# Editing a helical minibinder against a Myb/SANT-like domain

The target comes from a Myb/SANT-like DNA-binding domain-containing protein of Osteoglossocephalai: MADSGDAGLYKWSDEDTRELIRWRVANEALFTGKRNAAVRGFEAFVLEKKLKGKVTPVFVKKKWENLKQK

The starting design is a 92-residue minibinder: SRAVIEELRTFLAEMMSNLRAFMQSAGVAEAERLLESFTSMPSDIIDRFEAKDGDLSDAAYDEIEDLVEDAMQAGHEELSRVIEEKKAALAQ

A model of the two together, with the target as the first chain:
């Protein structure tokens, strides 16, 4: 069962997905270099979109990875 | 690098046990502040344990990353449910 909107309290929406895609493309530079760049990059997304405490960067990273499989 | 990974396993287990114990008595506001710390916690823990071994193999790094990410996501989900239960109890 895809509880895709169920990261505890927060329901991840299609708009959140569109924002993630837009942000990831606009911020590609954050995702190059060091080994943990992806987690640090999605940490920045969480902070910028004011999702702190609602989702983790790990959750967002998994969302992005699932989109890339298509 | 096995020593660092085993140290990490112990650290994560103790941390989660302490967080669960704290959450038993915590109010909603305190619990929500703790959840907010989960934004930076995965990166900070990964960096700490990577720094313990300057010659960490790629495989060992991947294991550290997986352990931290799995624990943090599971912990965040569990603690989020606890917060919802506390809120529901207050509403009654």
């Amino acid at each position: 069962m895809a509880d895709s909107g169920d990261a505890g309290l927060y329901k991840w929406s299609d708009e959140d997905t569109r924002e993630l895609i837009r942000w990831r493309v606009a911020n590609e530079a954050l995702f190059t270099g060091k080994r943990n760049a992806a987690v640090r990059g999605f940490e920045a997304f969480v902070l910028e979109k004011k999702l702190k405490g609602k989702v983790t960067p790990v959750f967002v990273k998994k969302k992005w990875e699932n989109l890339k499989q298509k | 690098s096995r020593a660092v990974i085993e140290e990490l396993r112990t650290f994560l287990a103790e941390m989660m046990s302490n967080l669960r114990a704290f959450m038993q008595s915590a109010g909603v506001a305190e619990a929500e502040r703790l959840l907010e710390s989960f934004t930076s916690m995965p990166s900070d823990i990964i960096d700490r344990f990577e720094a313990k071994d300057g010659d960490l193999s790629d495989a060992a790094y991947d294991e550290i990353e997986d352990l931290v990410e799995d624990a943090m996501q599971a912990g965040h989900e569990e603690l989020s449910r606890v917060i919802e239960e506390k809120k529901a109890a207050l509403a009654q």

The site on the target has a basic, polar patch (Arg35, Asn36 and Arg40), a nonpolar stretch (Val46, Leu47, Pro57 and Val58) with Lys61 nearby, and a loop from Lys52 to Thr56. The binder meets it mainly through helices 2 and 3. All structures and binding effects described here are computed estimates, which only experiments could confirm. Each mutant is made from the best design so far and compared with it.

## Helices 2 and 3 across the site

The first mutant changes binder Thr39 to Glu and Tyr61 to Ile. Thr39 rests on target Val46, Leu47 and Pro57, while Tyr61 lies against target Arg35 and Asn36 and hydrogen-bonds to the latter's backbone. The mutant is less likely to bind, by the model, and has no reliable placement. A charge on a nonpolar surface or the loss of the ring could be responsible.

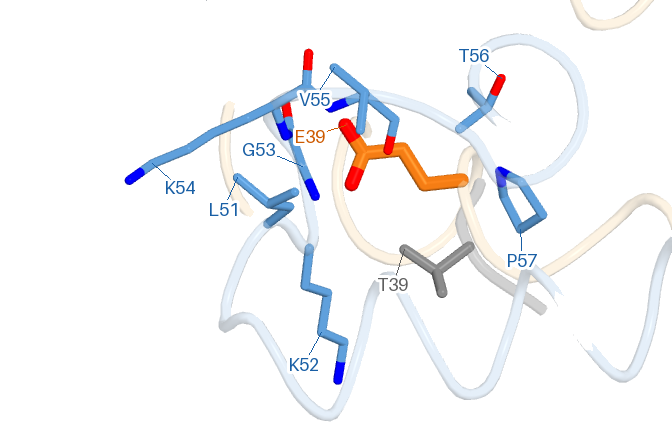
Thr39 to Glu, overlaid on the earlier pose, with the old side chain gray, the new one orange and target Leu51 to Pro57 blue. Here and below, any dashes link polar atoms that lie close in one sampled model; the discussion ignores those that don't recur across predictions.

Binder Glu50 to His replaces a helix 2 acid that forms a salt bridge with target Arg35. Predicted binding is about the same, and the starting design stays. The histidine only grazes target Arg35 and Asn36. The binder shifts, bringing its Glu69 against target Lys61, while its Leu56 and Tyr61 lose hydrogen bonds to target Arg35 and Asn36. This salt bridge appears dispensable.

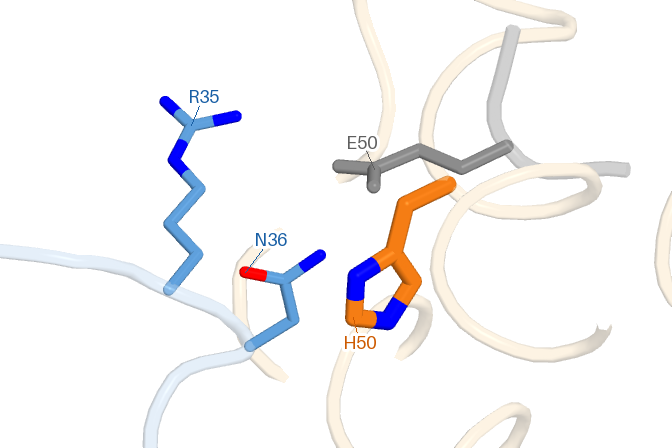
Glu50 to His, beside target Arg35 and Asn36.

Binder Asp58 to Trp removes another salt bridge to target Arg35, this time from helix 3. The edit is expected to hurt. No dependable complex emerges, plausibly because a bulky, neutral ring cannot replace the charge pairing.

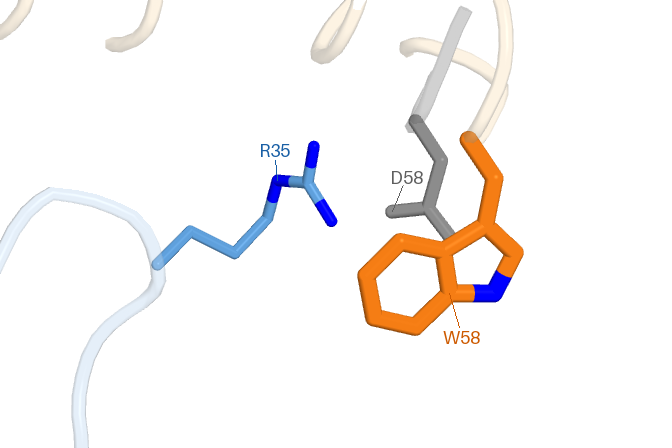
Asp58 to Trp, with target Arg35.

The next mutant combines binder Leu35 to Tyr with Asp58 to Tyr. The leucine brushes target Gly53, and the aspartate pairs with target Arg35. By the model, binding is less likely, and the docking is uncertain. This fits a need for the acid at 58, although either edit could be the cause.

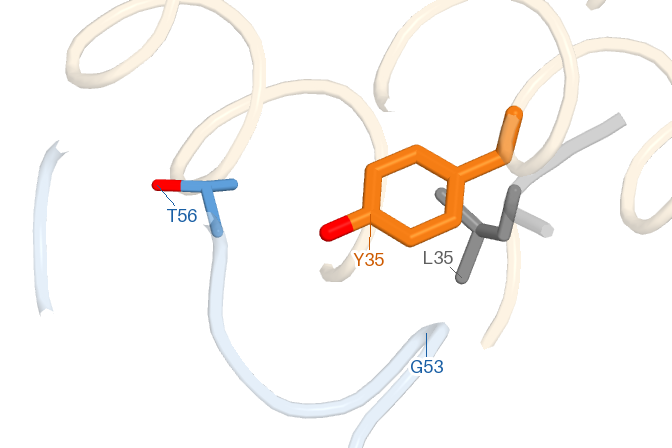
Leu35 to Tyr, near target Gly53 and Thr56.

Binder Glu69 to Arg reverses the charge of a helix 3 residue that leans on target Val58 and forms a salt bridge with target Lys61. This is expected to hurt. The new contacts cannot be assigned, but repulsion between arginine and lysine is a likely reason.

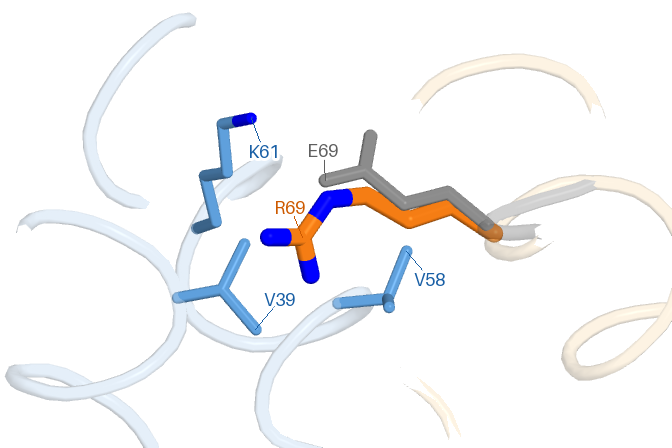
Glu69 to Arg, overlaid on the earlier pose with target Val39, Val58 and Lys61.

## Around target Asn36 and Arg40

Binder Tyr61 to Glu removes the ring that lies on target Arg35 and Asn36, along with its hydrogen bond. The mutant is less likely to bind, by the model, which finds no settled arrangement. An acid might seem suited to a neighboring arginine, but the ring's broad surface and reach probably matter more, which also fits the earlier isoleucine mutant.

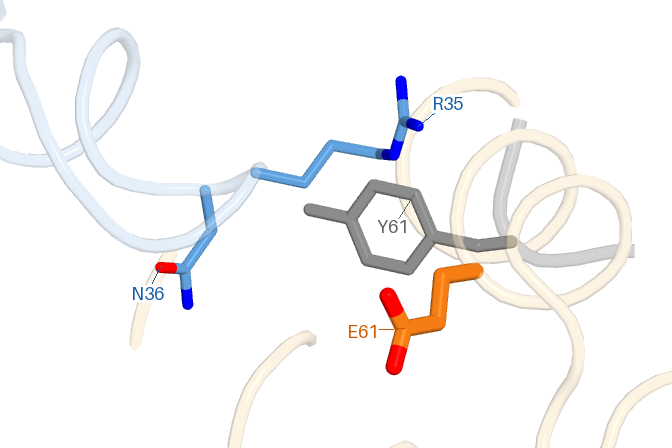
Tyr61 to Glu, beside target Arg35 and Asn36.

Binder Ser43 to Gln lengthens a helix 2 side chain that touches target Arg40 and hydrogen-bonds to target Glu43. The edit is expected to hurt, and the binder's position becomes unclear. Glutamine can also make hydrogen bonds, so the difficulty may be its size.

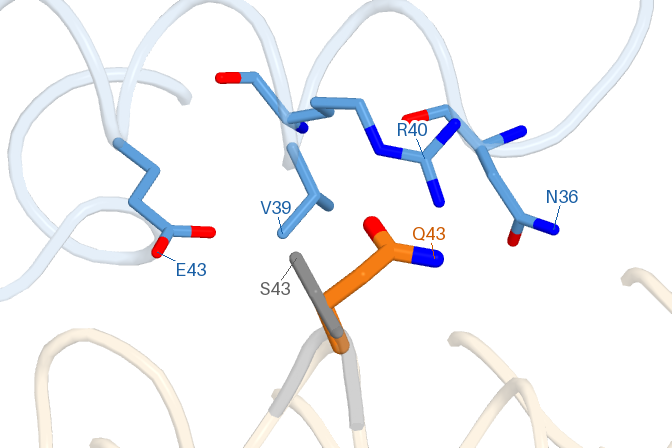
Ser43 to Gln, among target Asn36, Val39, Arg40 and Glu43.

Binder Ser43 to Gly removes that same side chain, including the hydroxyl that bonds to target Glu43. This mutant is more likely to bind, by the model, and becomes the best design so far. The glycine backbone hydrogen-bonds to target Asn36 and Arg40. Glycine usually costs a helix some stability, but here it may repay that by allowing a closer approach.

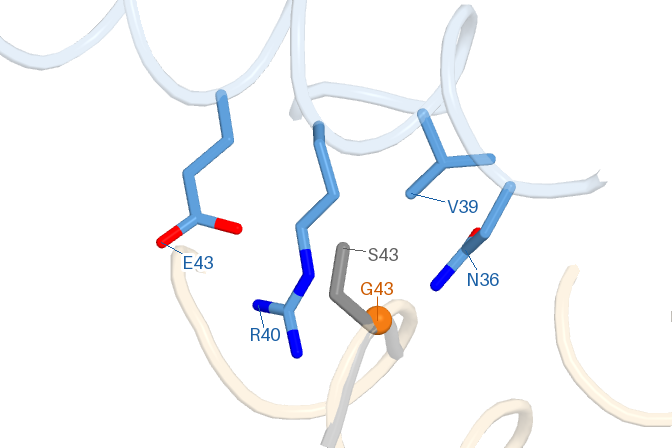
Ser43 to Gly, among target Asn36, Val39, Arg40 and Glu43.

With Gly43 carried forward, binder Ile46 to Thr is paired with Asp47 to His. Ile46 lightly touches target Asn36 and Val39, while Asp47 hydrogen-bonds to target Asn36 and forms a salt bridge with target Arg40. The pair is expected to hurt greatly and yields no trustworthy complex. Losing the aspartate's bonds is a plausible cause, though the edits are not separated.

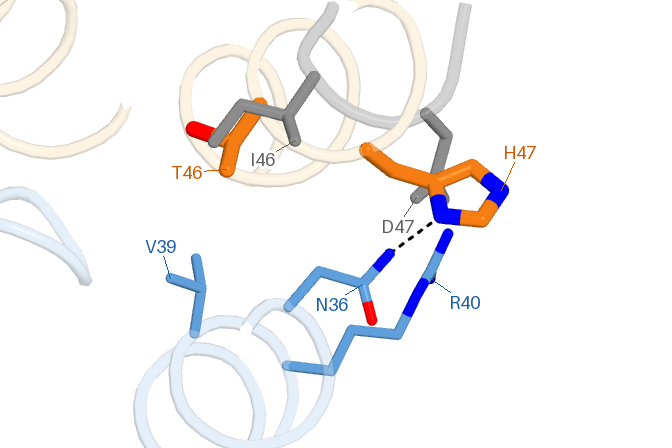
Ile46 to Thr and Asp47 to His, with target Asn36, Val39 and Arg40.

## Target Lys61 and the Gly53 loop

Binder Asp58 to Leu and Glu65 to Asp alter the salt-bridge partners of target Arg35 and Lys61, respectively. By the model, this mutant is far less likely to bind, and its contacts are unresolved. One edit removes a charge and the other shortens an acid's reach, so either or both may break a pairing.

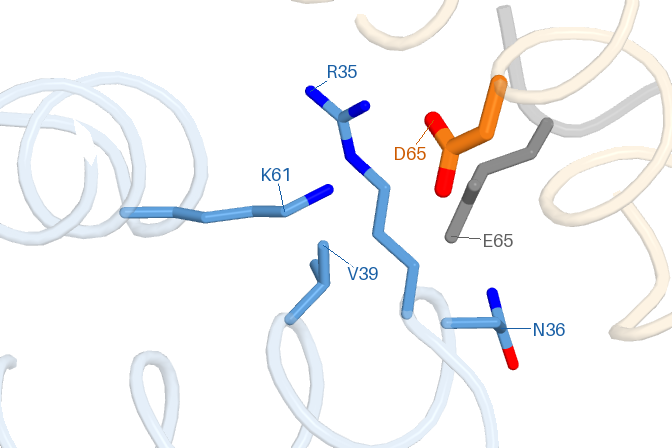
Glu65 to Asp, with target Arg35, Asn36, Val39 and Lys61.

Binder His76 to Tyr changes a helix 3 ring that rests on target Thr56 and hydrogen-bonds to the backbone of target Gly53. The edit is expected to hurt badly, and no clear binding mode remains. The longer side chain may leave its hydroxyl without room or a partner.

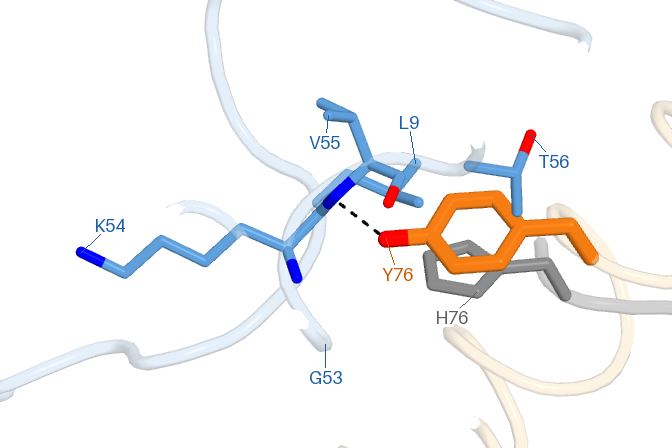
His76 to Tyr, near target Leu9 and Gly53 to Thr56.

Binder His76 to Phe replaces the same contacts with target Gly53 and Thr56, now using a ring with no polar group. It is expected to help, and Phe76 joins Gly43 in the best design so far. The ring lies along target Gly53, Lys54, Val55 and Thr56, and binder Glu69 gains contact with target Val39. Meanwhile, binder Glu50, Leu56 and Tyr61 lose polar bonds to target Arg35. Broader contact with the loop seems to outweigh those losses, and the comparison points to the hydroxyl as tyrosine's liability.

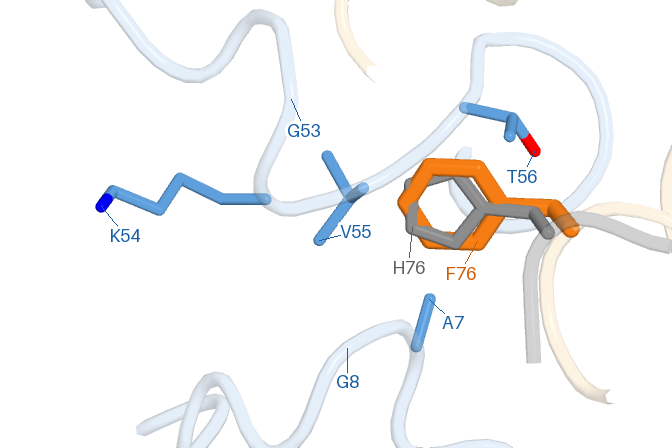
His76 to Phe, with target Ala7, Gly8 and Gly53 to Thr56.

Binder Phe38 to Tyr adds a hydroxyl to a helix 2 ring that only skims target Thr56 and Pro57. Binding becomes much less likely, by the model, with no reliable docking. Such faint contacts do not explain the result, although the hydroxyl might disturb the binder's own packing.

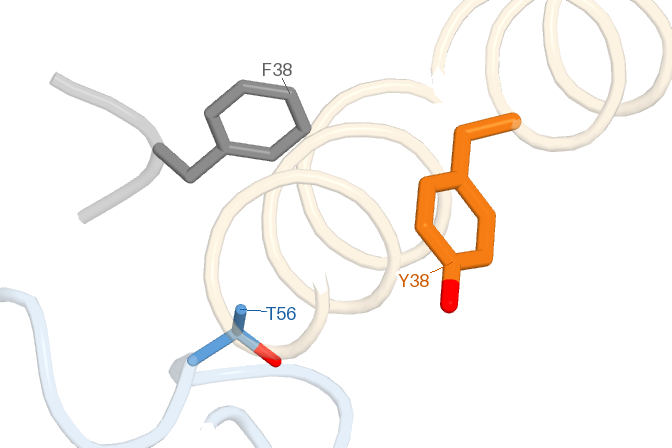
Phe38 to Tyr, overlaid on the earlier pose beside target Thr56.

## The rim near target Gly8

The next mutant changes binder Leu67 to Asn and Ser80 to Ala, both in helix 3. Leu67 has no persistent contact with the target, and Ser80 just reaches target Gly8. Together the edits are expected to hurt severely, leaving the complex undefined. The contacts offer little explanation; replacing leucine with a polar residue may weaken the binder's fold.

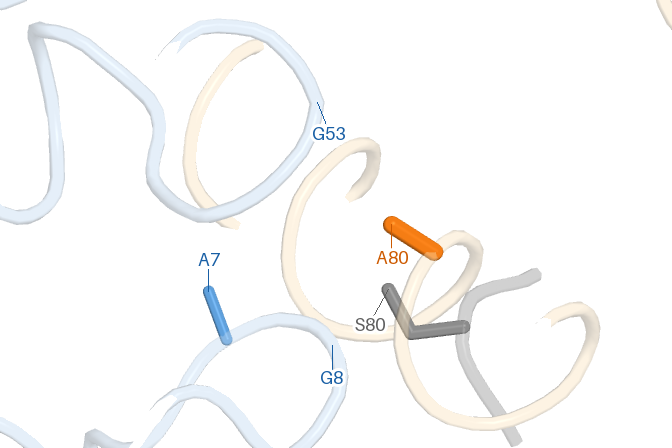
Ser80 to Ala, overlaid on the earlier pose with target Ala7, Gly8 and Gly53.

Binder Gly43 to Tyr comes with Glu84 to Asn. At this stage the glycine backbone hydrogen-bonds to target Arg40, and Glu84 grazes target Gly8. The mutant is far less likely to bind, by the model, and cannot be placed with confidence. Crowding at 43 would agree with the glutamine result, but the edit at 84 may contribute.

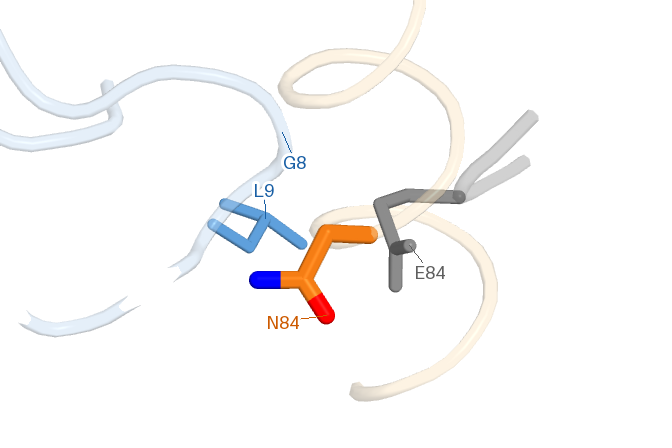
Glu84 to Asn, overlaid on the earlier pose with target Gly8 and Leu9.

## The target's helical face

Binder Glu69 to Asn shortens and neutralizes a residue that now lies against target Val39, Val58 and Lys61 and forms a salt bridge with the lysine. The edit is expected to hurt greatly, and no convincing arrangement is found. Taken with the arginine mutant, this suggests that the position needs negative charge, perhaps along with glutamate's length.

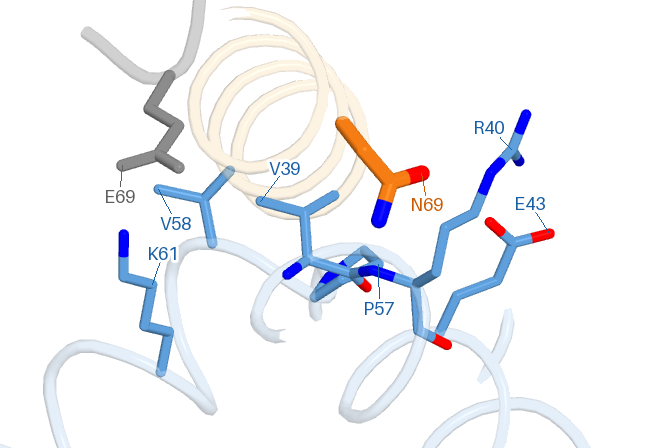
Glu69 to Asn, overlaid on the earlier pose with target residues including Val39, Val58 and Lys61.

Binder Thr39 to Asn alters a residue nestled against target Val46, Leu47 and Lys52. By the model, the mutant is much less likely to bind, and its placement is doubtful. Threonine's methyl group probably suits this largely nonpolar surface better than an amide or the earlier glutamate does.

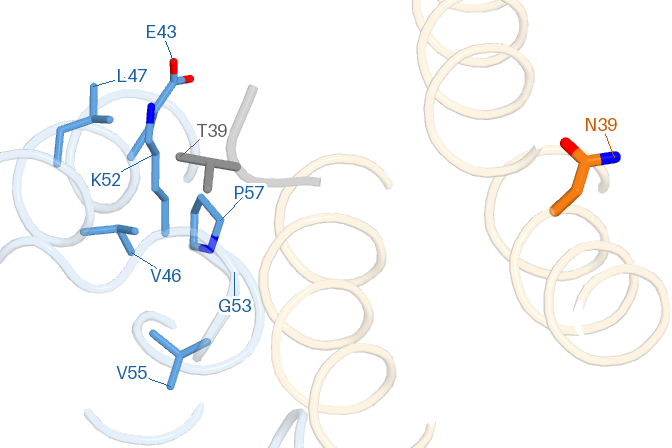
Thr39 to Asn, overlaid on the earlier pose with target residues including Val46, Leu47 and Lys52.

Binder Ser40 to Thr and Glu50 to Leu both fall in helix 2. Ser40 brushes target Arg40 and Glu43, and Glu50 now only skims target Arg35. The pair is expected to help, and both edits are carried forward. Thr40 settles against target Glu43, while Leu50 makes slight contact with target Arg35 and Asn36. Elsewhere, binder Leu35 meets target Gly53, and binder Leu56 and Tyr61 regain hydrogen bonds to target Arg35 and Asn36, respectively. The gain may reflect better overall seating, and neither edit can be credited alone.

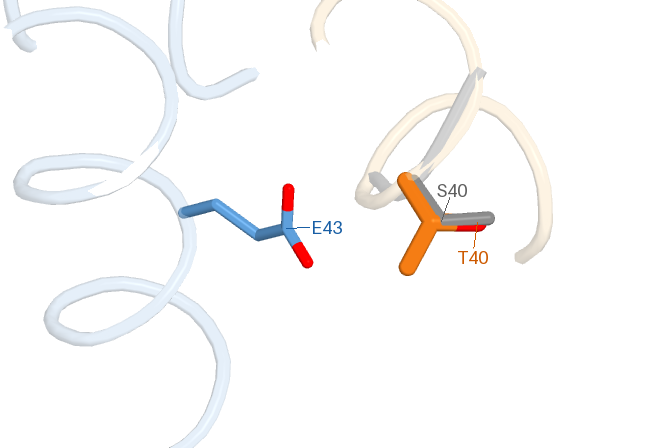
Ser40 to Thr, beside target Glu43.

Binder Asp47 to Leu puts a nonpolar side chain of similar shape in place of the acid that bonds to target Asn36 and Arg40. The mutant is far less likely to bind, by the model, and has no dependable orientation. This single edit suggests that the aspartate's polar bonds matter, as the earlier histidine mutant hinted.

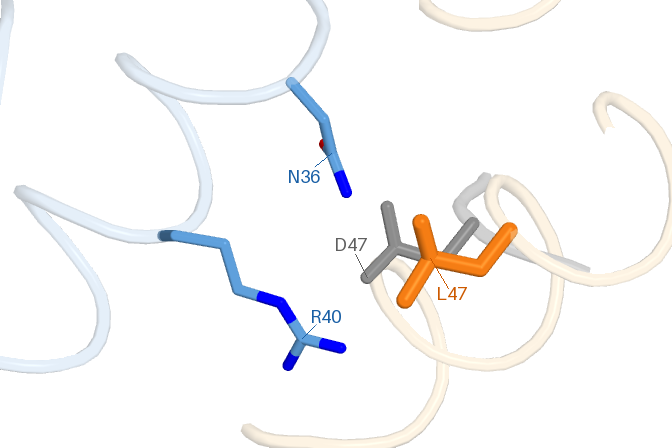
Asp47 to Leu, overlaid on the earlier pose with target Asn36 and Arg40.

## The interface as a whole

The best design overall carries Ser40 to Thr, Ser43 to Gly, Glu50 to Leu and His76 to Phe. By the model, it is far more likely to bind than the starting design, and its interface is predicted with confidence.

Its sequence is: SRAVIEELRTFLAEMMSNLRAFMQSAGVAEAERLLESFTTMPGDIIDRFLAKDGDLSDAAYDEIEDLVEDAMQAGFEELSRVIEEKKAALAQ

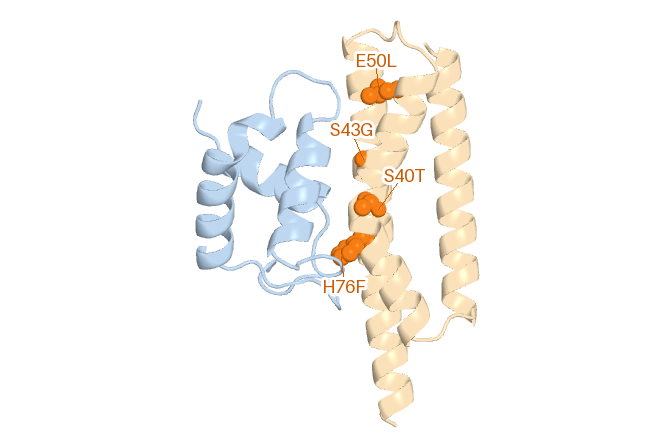
The final complex, with the target pale blue, the binder pale orange and side chains that differ from the start as orange spheres.

The predictions favor a binder whose acids meet the target's basic residues: Asp44 and Asp47 at target Arg40, Asp58 at target Arg35, and Glu65 and Glu69 at target Lys61. Single edits support the acids at 47, 58 and 69, whereas Glu65 is changed only in a pair and Asp44 is untested. Binder position 50 appears not to need a charge.

They also favor a close fit: binder Thr39 on target Val46 and Leu47, Gly43 where helix 2 approaches target Asn36 and Arg40, Tyr61 against target Arg35, and Phe76 along the target's Gly53 to Thr56 loop. Binder Thr40 and Leu50 are favored as a pair.

The binder edits to avoid, on these predictions, are those that remove the key acids, add bulk at 43, put a more polar group at 39, take the ring from 61, or place tyrosine at 38 or 76.